Biochemist: The target is a peptidyl-prolyl cis-trans isomerase from a Betaproteobacteria bacterium, and the binder is a 94-residue miniprotein.

Target sequence: MLIELNPTAAPITVRNFLGYVNDQFYNNTQFHRIEKGFVAQGGWVDLTPAIKNPTRPAITLESTNGLSNLKGTIAMARTDDPNSATSQFYFNLADNLGLDYAQGVRDGYAVFGKIMQGMPVLDAIGQVPIANRYGLATFPATDLIITQVSQTQ

Starting binder, our first parent: DAADAAFDADLDRFFDRYLPGLTPEQREAAKRELRELRRRMRRNPYILIDPFRSGDGSFLDQVRRASPVELVFDLSDPEGREMYREFREIMRRD

Predicted structure:
Amino acid sequence: MLIELNPTAAPITVRNFLGYVNDQFYNNTQFHRIEKGFVAQGGWVDLTPAIKNPTRPAITLESTNGLSNLKGTIAMARTDDPNSATSQFYFNLADNLGLDYAQGVRDGYAVFGKIMQGMPVLDAIGQVPIANRYGLATFPATDLIITQVSQTQ
Amino acid sequence: DAADAAFDADLDRFFDRYLPGLTPEQREAAKRELRELRRRMRRNPYILIDPFRSGDGSFLDQVRRASPVELVFDLSDPEGREMYREFREIMRRD
Repeated sequence: MLIELNPTAAPITVRNFLGYVNDQFYNNTQFHRIEKGFVAQGGWVDLTPAIKNPTRPAITLESTNGLSNLKGTIAMARTDDPNSATSQFYFNLADNLGLDYAQGVRDGYAVFGKIMQGMPVLDAIGQVPIANRYGLATFPATDLIITQVSQTQ
Repeated sequence: DAADAAFDADLDRFFDRYLPGLTPEQREAAKRELRELRRRMRRNPYILIDPFRSGDGSFLDQVRRASPVELVFDLSDPEGREMYREFREIMRRD
């Protein structure tokens, strides 16, 4: 999948994500959570699957940047702490407007890019069978491996 | 200009090699998309998430059959690596 990043809208998030990419952090990791019609999430576990600890500090949330959690966008996963995003990311498998910033309602999740080629690959990812594995209810039944993430230019 | 004509000729050779099943309409739509993509790639950072390996060796073939106008790069395959290398050269051309 070929993904455009938006450093104008999400400069902190893009810098952090490219830091992990250029460190080869995402190579040989897995999608560990697939929720059909919602999200596909990665950047947490290796192939064993051991937790791959973040190597960079948590970043400030950039969810007020005017980018929406539309289908085919990439955003940072985080805890309930708005400023807790590190290495984990997700793709939106549908238009998830409930993940967007809403003043006085929710902090939202920071979108920082979108798929430009290979949307059918994302659609296929969203349809993989899931099973309860490793104590995780939405883990892919067959390993869904990210072999490499690289900057194209 | 001459650079645009070279880009279109490179795309025609690329489609003839890797996407020979495109209709004339599909080919022209793909060219429009790739011209726009080339402009965007000059101004924004791009990443490739490499195709994943599952226990299903037919996964990417099924995706290609379902979506003949979309580019799918399989870097686990020598032809897929060559396709991606050629794509990058075409998109980087001035």

All the structures and binding effects we discuss are a prediction model's reasonable guesses, with nothing measured. Step 1 is I47F + L48V, on the binder's first strand. Ile47 pairs backbone to backbone with the target's Ile3 and sits against Ile3, Leu5, Phe17 and Ser150. Leu48 pairs with Ser150 and touches Met1 and Leu2. What happens?

Structural biologist: The double swap is predicted to bind much more weakly, so the parent stays. Val48 now pairs with the target's Ile3, as Ile47 did, while Phe47 pairs with Thr152 and lies near Leu2, Glu4 and Met116. The strand seems to have slipped along its partner, perhaps because phenylalanine is too bulky for isoleucine's place.

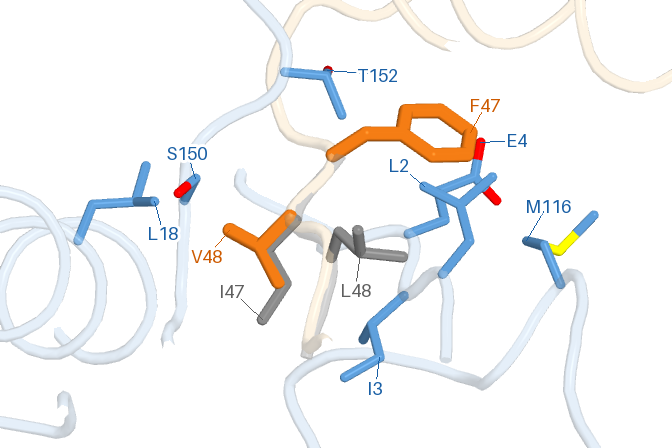
Close-up of I47F + L48V, with the old side chains in gray, the new ones in orange and target residues including Ile3, Met116, Ser150 and Thr152 in blue. These views use one predicted model apiece and draw its polar contacts as dashes; a bond that most other predictions lack is treated as absent in the text.

Biochemist: Step 2 is L48F + S67N. Leu48 has the contacts I just gave, and Ser67, in a loop, rests on the target's Pro120. What does the pair do?

Structural biologist: It is predicted to be beneficial, and both swaps carry forward into a new parent. Phe48 keeps Met1, Leu2 and the pairing with Ser150, and Asn67 still meets Pro120. Nearby, Tyr46 gains backbone pairing with the target's Gln153, although Glu70 and Arg88 each lose a hydrogen bond. A larger, aromatic side chain probably covers Met1 and Leu2 better, but the two swaps are not separated.

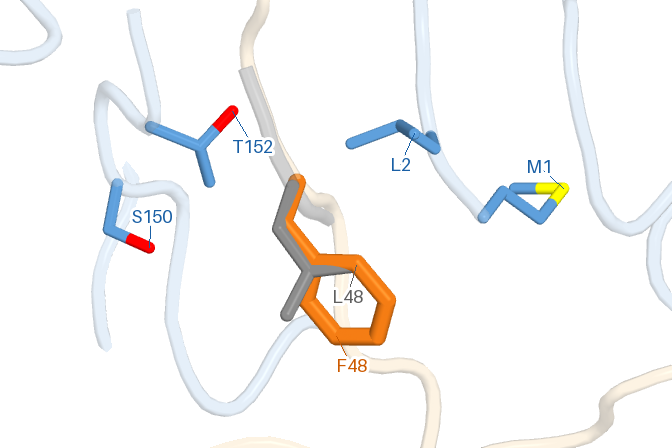
Close-up of L48F beside the target's Met1, Leu2, Ser150 and Thr152.

Biochemist: Step 3 is I49F + D50P, further along the same strand. In the parent, Ile49 pairs with Met1 and nestles among Met1, Ile3, Phe89, Phe91 and Val149 of the target. What about Asp50?

Structural biologist: Asp50 pairs with Thr147 and Gln148 through its backbone, and its side chain also hydrogen-bonds to Thr147. The double swap is predicted to be severely harmful, and the parent stands. The model no longer places the binder reliably, so there are no new contacts to read. One likely factor is that proline's side chain cannot make the hydrogen bond that aspartate's does.

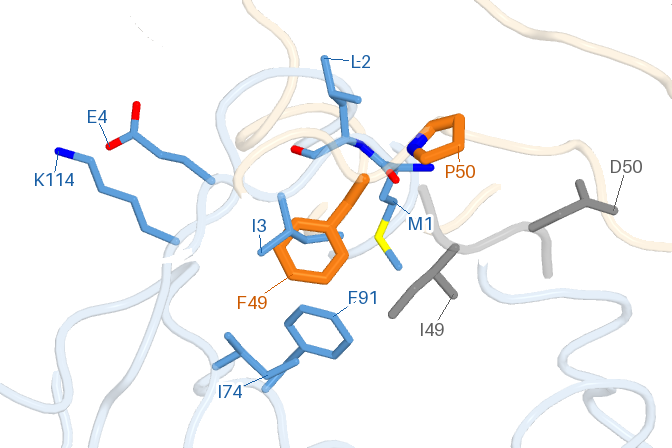
Close-up of I49F + D50P laid onto the earlier design's pose, with the target's Met1, Ile3 and Phe91 among the residues drawn.

Biochemist: Step 4 is F48M + L71P. Phe48 covers Met1 and Leu2, and Leu71, in a loop, touches Gln117 and hydrogen-bonds to it through its backbone. Does the interface hold?

Structural biologist: The modelled interface deteriorates, so neither swap is kept. Met48 still pairs with Ser150 and touches Met1 but loses Leu2, while Pro71 keeps only the backbone hydrogen bond to Gln117. Methionine is greasy but not aromatic, and it may cover this patch less well. The proline could equally share the blame.

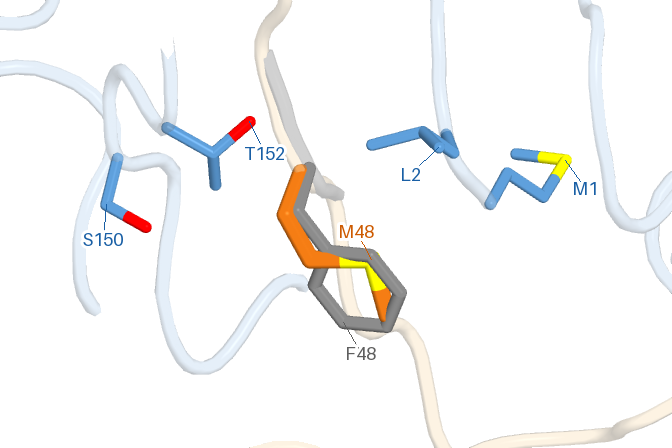
Close-up of F48M beside the target's Met1, Leu2, Ser150 and Thr152.

Biochemist: Step 5 is N44D + L75Y, both in loops. Asn44 sits against the target's Glu4, and Leu75 only grazes Gln148. What is the effect?

Structural biologist: Predicted binding is weaker, and the parent remains. Asp44 stays beside Glu4, which now puts two negative charges close together, and that repulsion is the likeliest reason. Tyr75 has no more hold on Gln148 than leucine had.

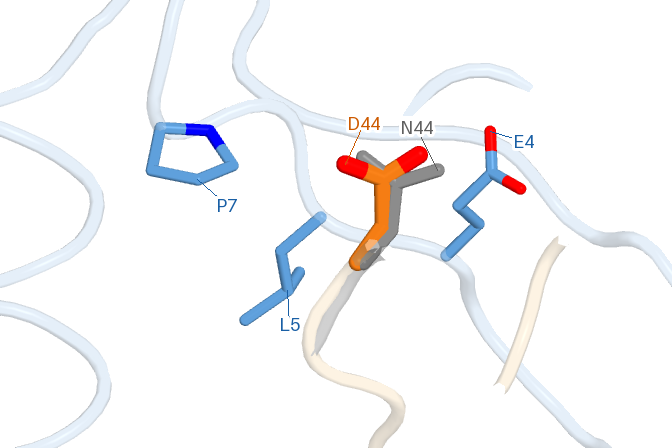
Close-up of N44D beside the target's Glu4, Leu5 and Pro7.

Biochemist: Step 6 is F73T + R88Y. Phe73 is a loop residue with no steady contact to the target, and Arg88, on the last helix, lies loosely near Gln151 and Thr152. Is there much to lose?

Structural biologist: Apparently so, since the pair is predicted to be strongly deleterious and is dropped. Yet Tyr88 rests against Thr152, and Thr73 is as detached as Phe73 was. Only small contacts vanish elsewhere, so the interface does not explain a loss this large.

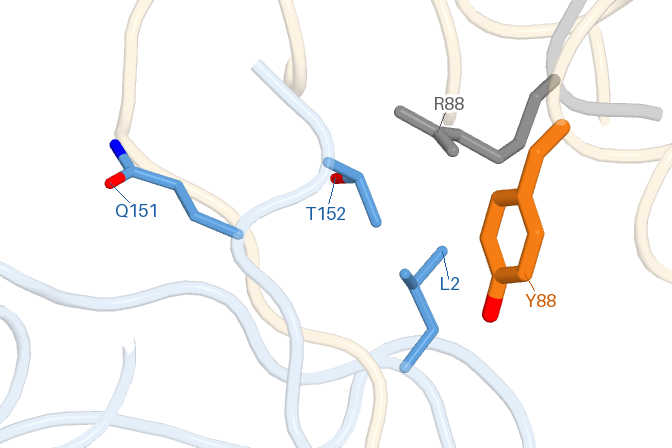
Close-up of R88Y beside the target's Leu2, Gln151 and Thr152.

Biochemist: Step 7 is P51L + N67G. Pro51, on the strand, touches Val121 and Ile125, and Asn67 meets Pro120. How does the swap fare?

Structural biologist: It is predicted to bind much more weakly, and the parent is unchanged. Leu51 keeps Ile125 and reaches Phe31 and Ile146, but gives up Val121. Gly67 touches nothing on the target, as expected for a residue with no side chain. Which swap costs more is unresolved.

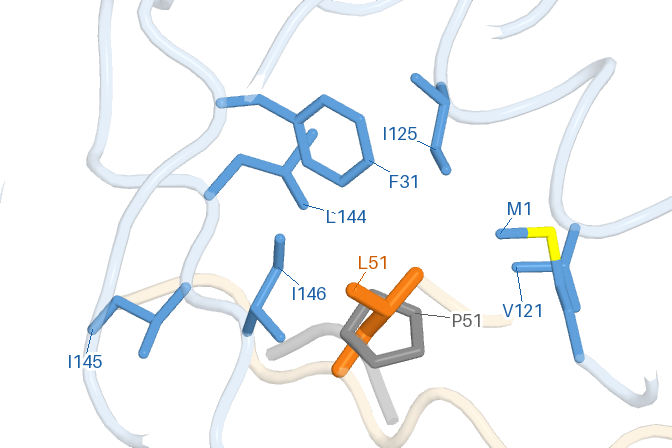
Close-up of P51L, with the target's Phe31, Val121, Ile125 and Ile146 among the residues drawn.

Biochemist: Step 8 is I47L + F59A. Ile47 now touches Val149 and Gln151 as well as Ile3, Leu5, Phe17 and Ser150. Phe59, on the third helix, lies against Ala124, Ile125, Val128 and Leu144. What do the smaller or reshaped side chains do?

Structural biologist: The modelled interface deteriorates badly, and both are discarded. Leu47 keeps its pairing with Ile3 but loses side-chain contact with Ile3, Val149 and Ser150, and gains Val21. Ala59 reaches nothing on the target. Losing greasy bulk at 59 is a plausible cause, though leucine may contribute.

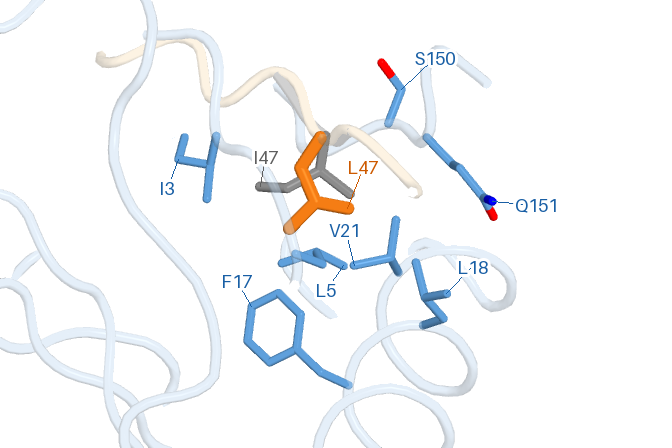
Close-up of I47L, with the target's Ile3, Leu5, Phe17 and Val21 among the residues drawn.

Biochemist: Step 9 is I49N + E70K. Ile49 is the residue surrounded by Met1, Ile3, Phe89, Phe91 and Val149, and Glu70, in a loop, touches Pro120. Can the interface take both?

Structural biologist: It is predicted to be severely harmful, so the parent holds. The model again fails to settle on a dependable placement, leaving no new contacts to interpret. Asparagine is polar and its surroundings here are mostly greasy, which is a likely reason, but the charge reversal at 70 is untested alone.

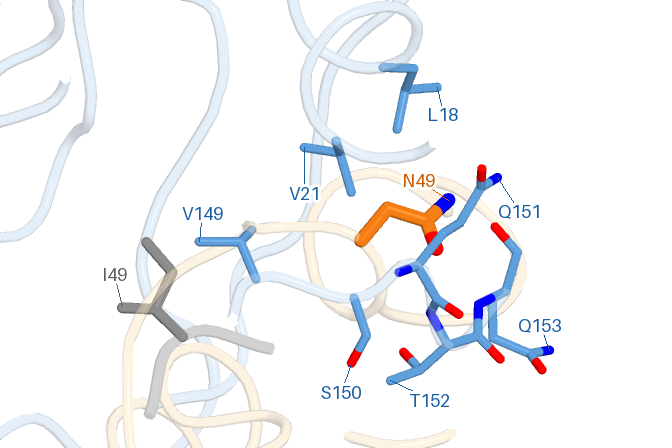
Close-up of I49N laid onto the earlier design's pose, with the target's Val21, Val149 and Ser150 among the residues drawn.

Biochemist: Step 10 is P51D + F59W. Pro51 touches Val121 and Ile125, and Phe59 has its four greasy neighbors, Ala124, Ile125, Val128 and Leu144. What changes?

Structural biologist: Predicted binding is weaker, and neither swap is adopted. Trp59 keeps all four neighbors and adds Val121. Asp51 leaves Val121 and Ile125 for Thr147, with a backbone hydrogen bond there. A charge suits that greasy spot poorly, so aspartate is the likelier culprit, but the pair does not prove it.

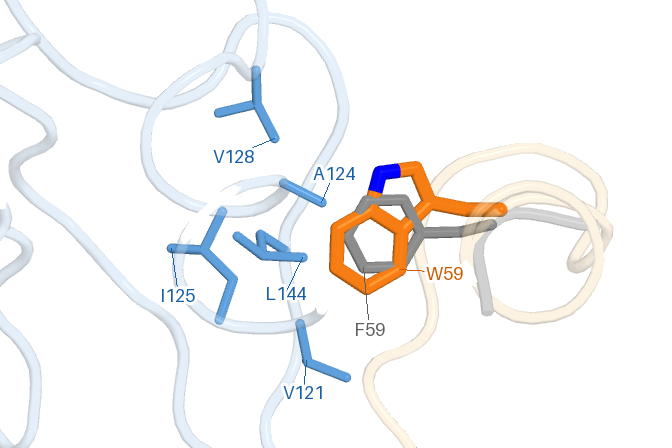
Close-up of F59W beside the target's Val121, Ala124, Ile125, Val128 and Leu144.

Biochemist: Step 11 is F52M + R53N, at the strand's end. Phe52 pairs with Ile145 and touches Thr147, and Arg53 hydrogen-bonds to Thr142. Does it matter?

Structural biologist: Hardly: the pair is predicted to be neutral, and the parent is retained. Met52 keeps both of phenylalanine's contacts. Asn53 still bonds to Thr142, and its side chain also reaches the backbone of Thr142 and Asp143. Another polar side chain seems able to do arginine's job.

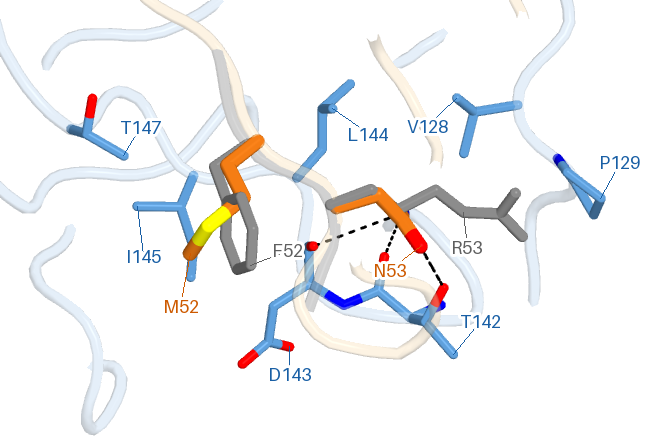
Close-up of F52M + R53N, with the target's Thr142, Asp143, Ile145 and Thr147 among the residues drawn.

Biochemist: Step 12 is Y46F + D50N. Tyr46 hydrogen-bonds to Glu4, pairs with Thr152 and Gln153, and lies against Leu2, Ile3, Glu4, Met116 and Gln153. Asp50 binds Thr147 and Gln148 as before. What is the verdict?

Structural biologist: The swap is predicted to be harmless but no improvement, so it isn't carried forward. Phe46 loses the side-chain bond to Glu4 and the touch on Leu2, yet keeps its backbone pairing and most neighbors. Asn50 holds its part of the target only loosely in this model. Keeping the aromatic ring at 46 probably preserves most of what matters there.

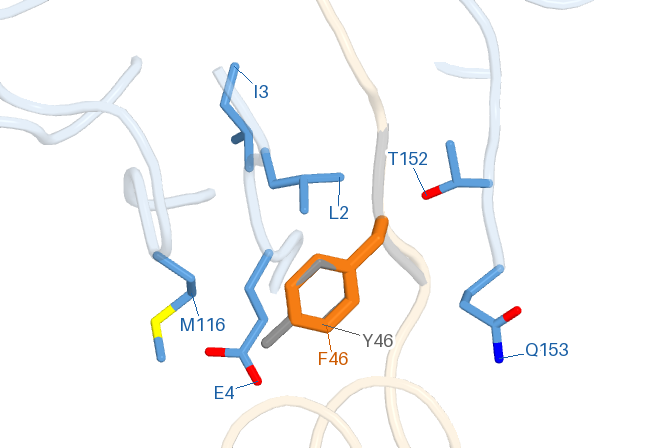
Close-up of Y46F, with the target's Leu2, Glu4, Met116 and Thr152 among the residues drawn.

Biochemist: Step 13 is R53M + F59M. Arg53 bonds to Thr142, and Phe59 covers Ala124, Ile125, Val128 and Leu144. Can methionine serve at both?

Structural biologist: Predicted binding is about the same, and the parent stays. Met53 touches Val128 and Thr142, while Met59 keeps only Ala124. Methionine is still sizeable and greasy, which may be enough here, helped by Met53's new contact with Val128.

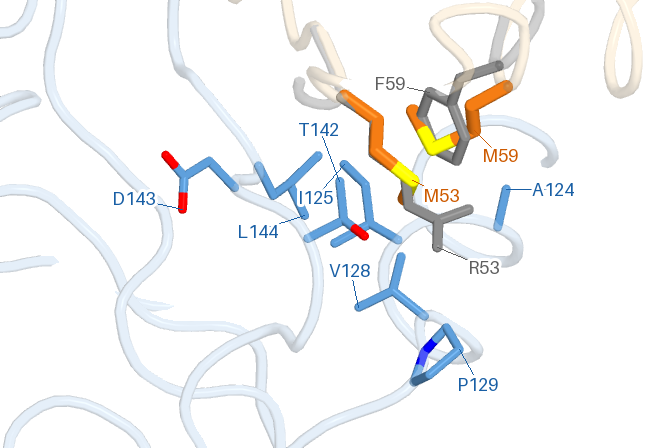
Close-up of F59M + R53M, with the target's Ala124, Ile125, Val128 and Thr142 among the residues drawn.

Biochemist: Step 14 is F48I + V72Q. Phe48 covers Met1 and Leu2 and pairs with Ser150, and Val72, in a loop, touches Val121. What does the model say?

Structural biologist: The pair is predicted to be strongly deleterious, and the parent survives. Ile48 keeps the pairing and Leu2 but loses Met1, turning towards Ser150 and Thr152. Gln72 only skims Val121. Isoleucine's smaller size may leave Met1 exposed, though the polar glutamine may hurt too.

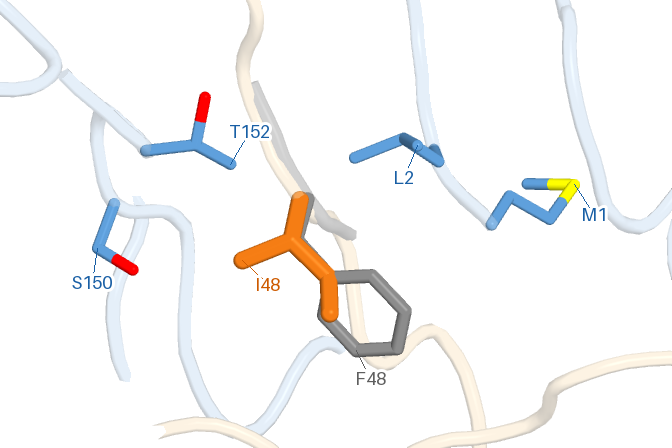
Close-up of F48I beside the target's Met1, Leu2, Ser150 and Thr152.

Biochemist: Step 15 is Y46K + L71Y. Tyr46 has its hydrogen bond to Glu4 and its wide set of neighbors, and Leu71 touches Gln117. Could lysine's charge stand in beside Glu4?

Structural biologist: Not according to the model: predicted binding is far weaker, and the parent is kept. The binder has no trustworthy placement, so new contacts can't be described. Lysine lacks the aromatic ring that tyrosine and phenylalanine share, a likely reason, with L71Y as a possible accomplice.

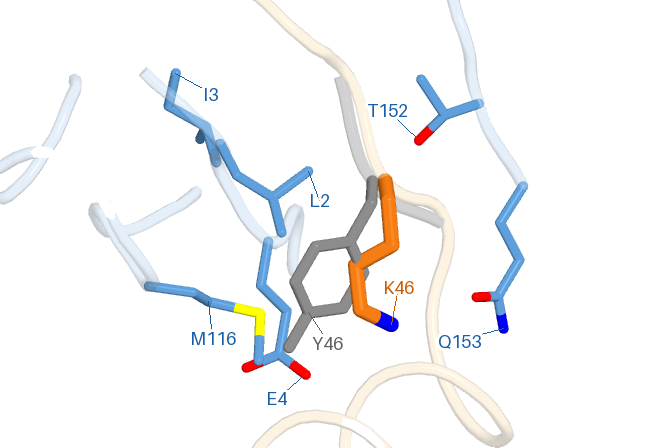
Close-up of Y46K, with the target's Leu2, Glu4, Met116 and Thr152 among the residues drawn.

Biochemist: Step 16 is D50N + S54A. Asp50 pairs with Thr147 and Gln148 and bonds to Thr147 through its side chain. Ser54, in the loop after the strand, pairs with Asp143 and rests against it. What now?

Structural biologist: The modelled interface improves, and both swaps join the parent. Asn50 and Ala54 reproduce every contact of the residues they replace, so the contacts do not explain the gain. D50N is merely neutral alongside Y46F, but S54A is never tried separately, so the credit stays undivided.

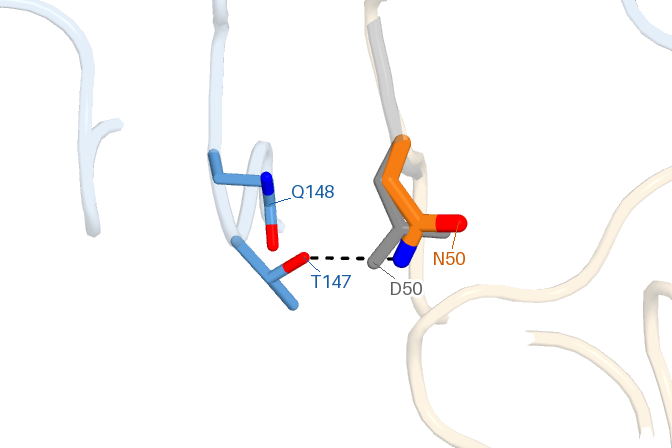
Close-up of D50N beside the target's Thr147 and Gln148.

Biochemist: Which design is the overall best, then?

Structural biologist: This last parent, carrying L48F, S67N, D50N and S54A. It is predicted to bind much more tightly than the starting design.

Final binder: DAADAAFDADLDRFFDRYLPGLTPEQREAAKRELRELRRRMRRNPYIFINPFRAGDGSFLDQVRRANPVELVFDLSDPEGREMYREFREIMRRD

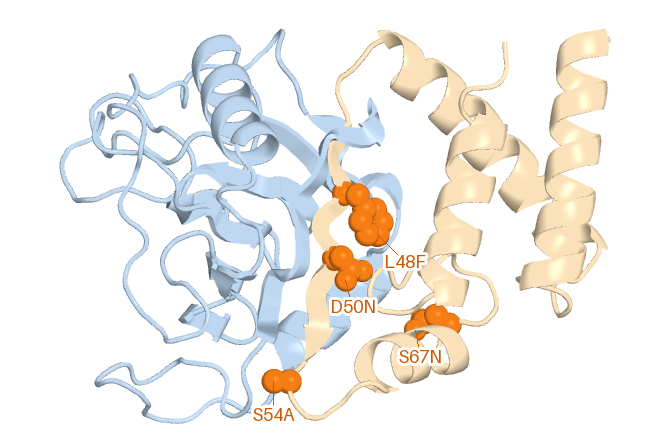
The whole final complex, with the target in pale blue, the binder in pale orange and the side chains that differ from the start as orange spheres.

Biochemist: So what does this target want from a binder?

Structural biologist: The predictions favor a strand, binder residues 46 to 52, that pairs with both the target's first residues and its last strand. Position 46 wants an aromatic ring: phenylalanine passes, while lysine appears in a failed pair. Position 47 favors isoleucine, since the pairs with phenylalanine or leucine there both do much worse. Position 48 favors phenylalanine over Met1 and Leu2; methionine, isoleucine and valine all appear in weaker pairs. Position 49 favors isoleucine among greasy neighbors, and neither phenylalanine nor asparagine gives a usable model.

Biochemist: And beyond those?

Structural biologist: At 50, asparagine or aspartate can bond to Thr147, while proline is a risk. Proline looks best at 51, with the charged aspartate a poor match for Val121 and Ile125. On the third helix, position 59 wants greasy bulk: methionine is tolerated, and alanine is suspect. Position 53 is forgiving. Near Glu4, avoid adding negative charge at 44. At 67, asparagine is favored over glycine, which loses Pro120. Most of these swaps are tested in pairs, so each lesson about a single residue remains tentative.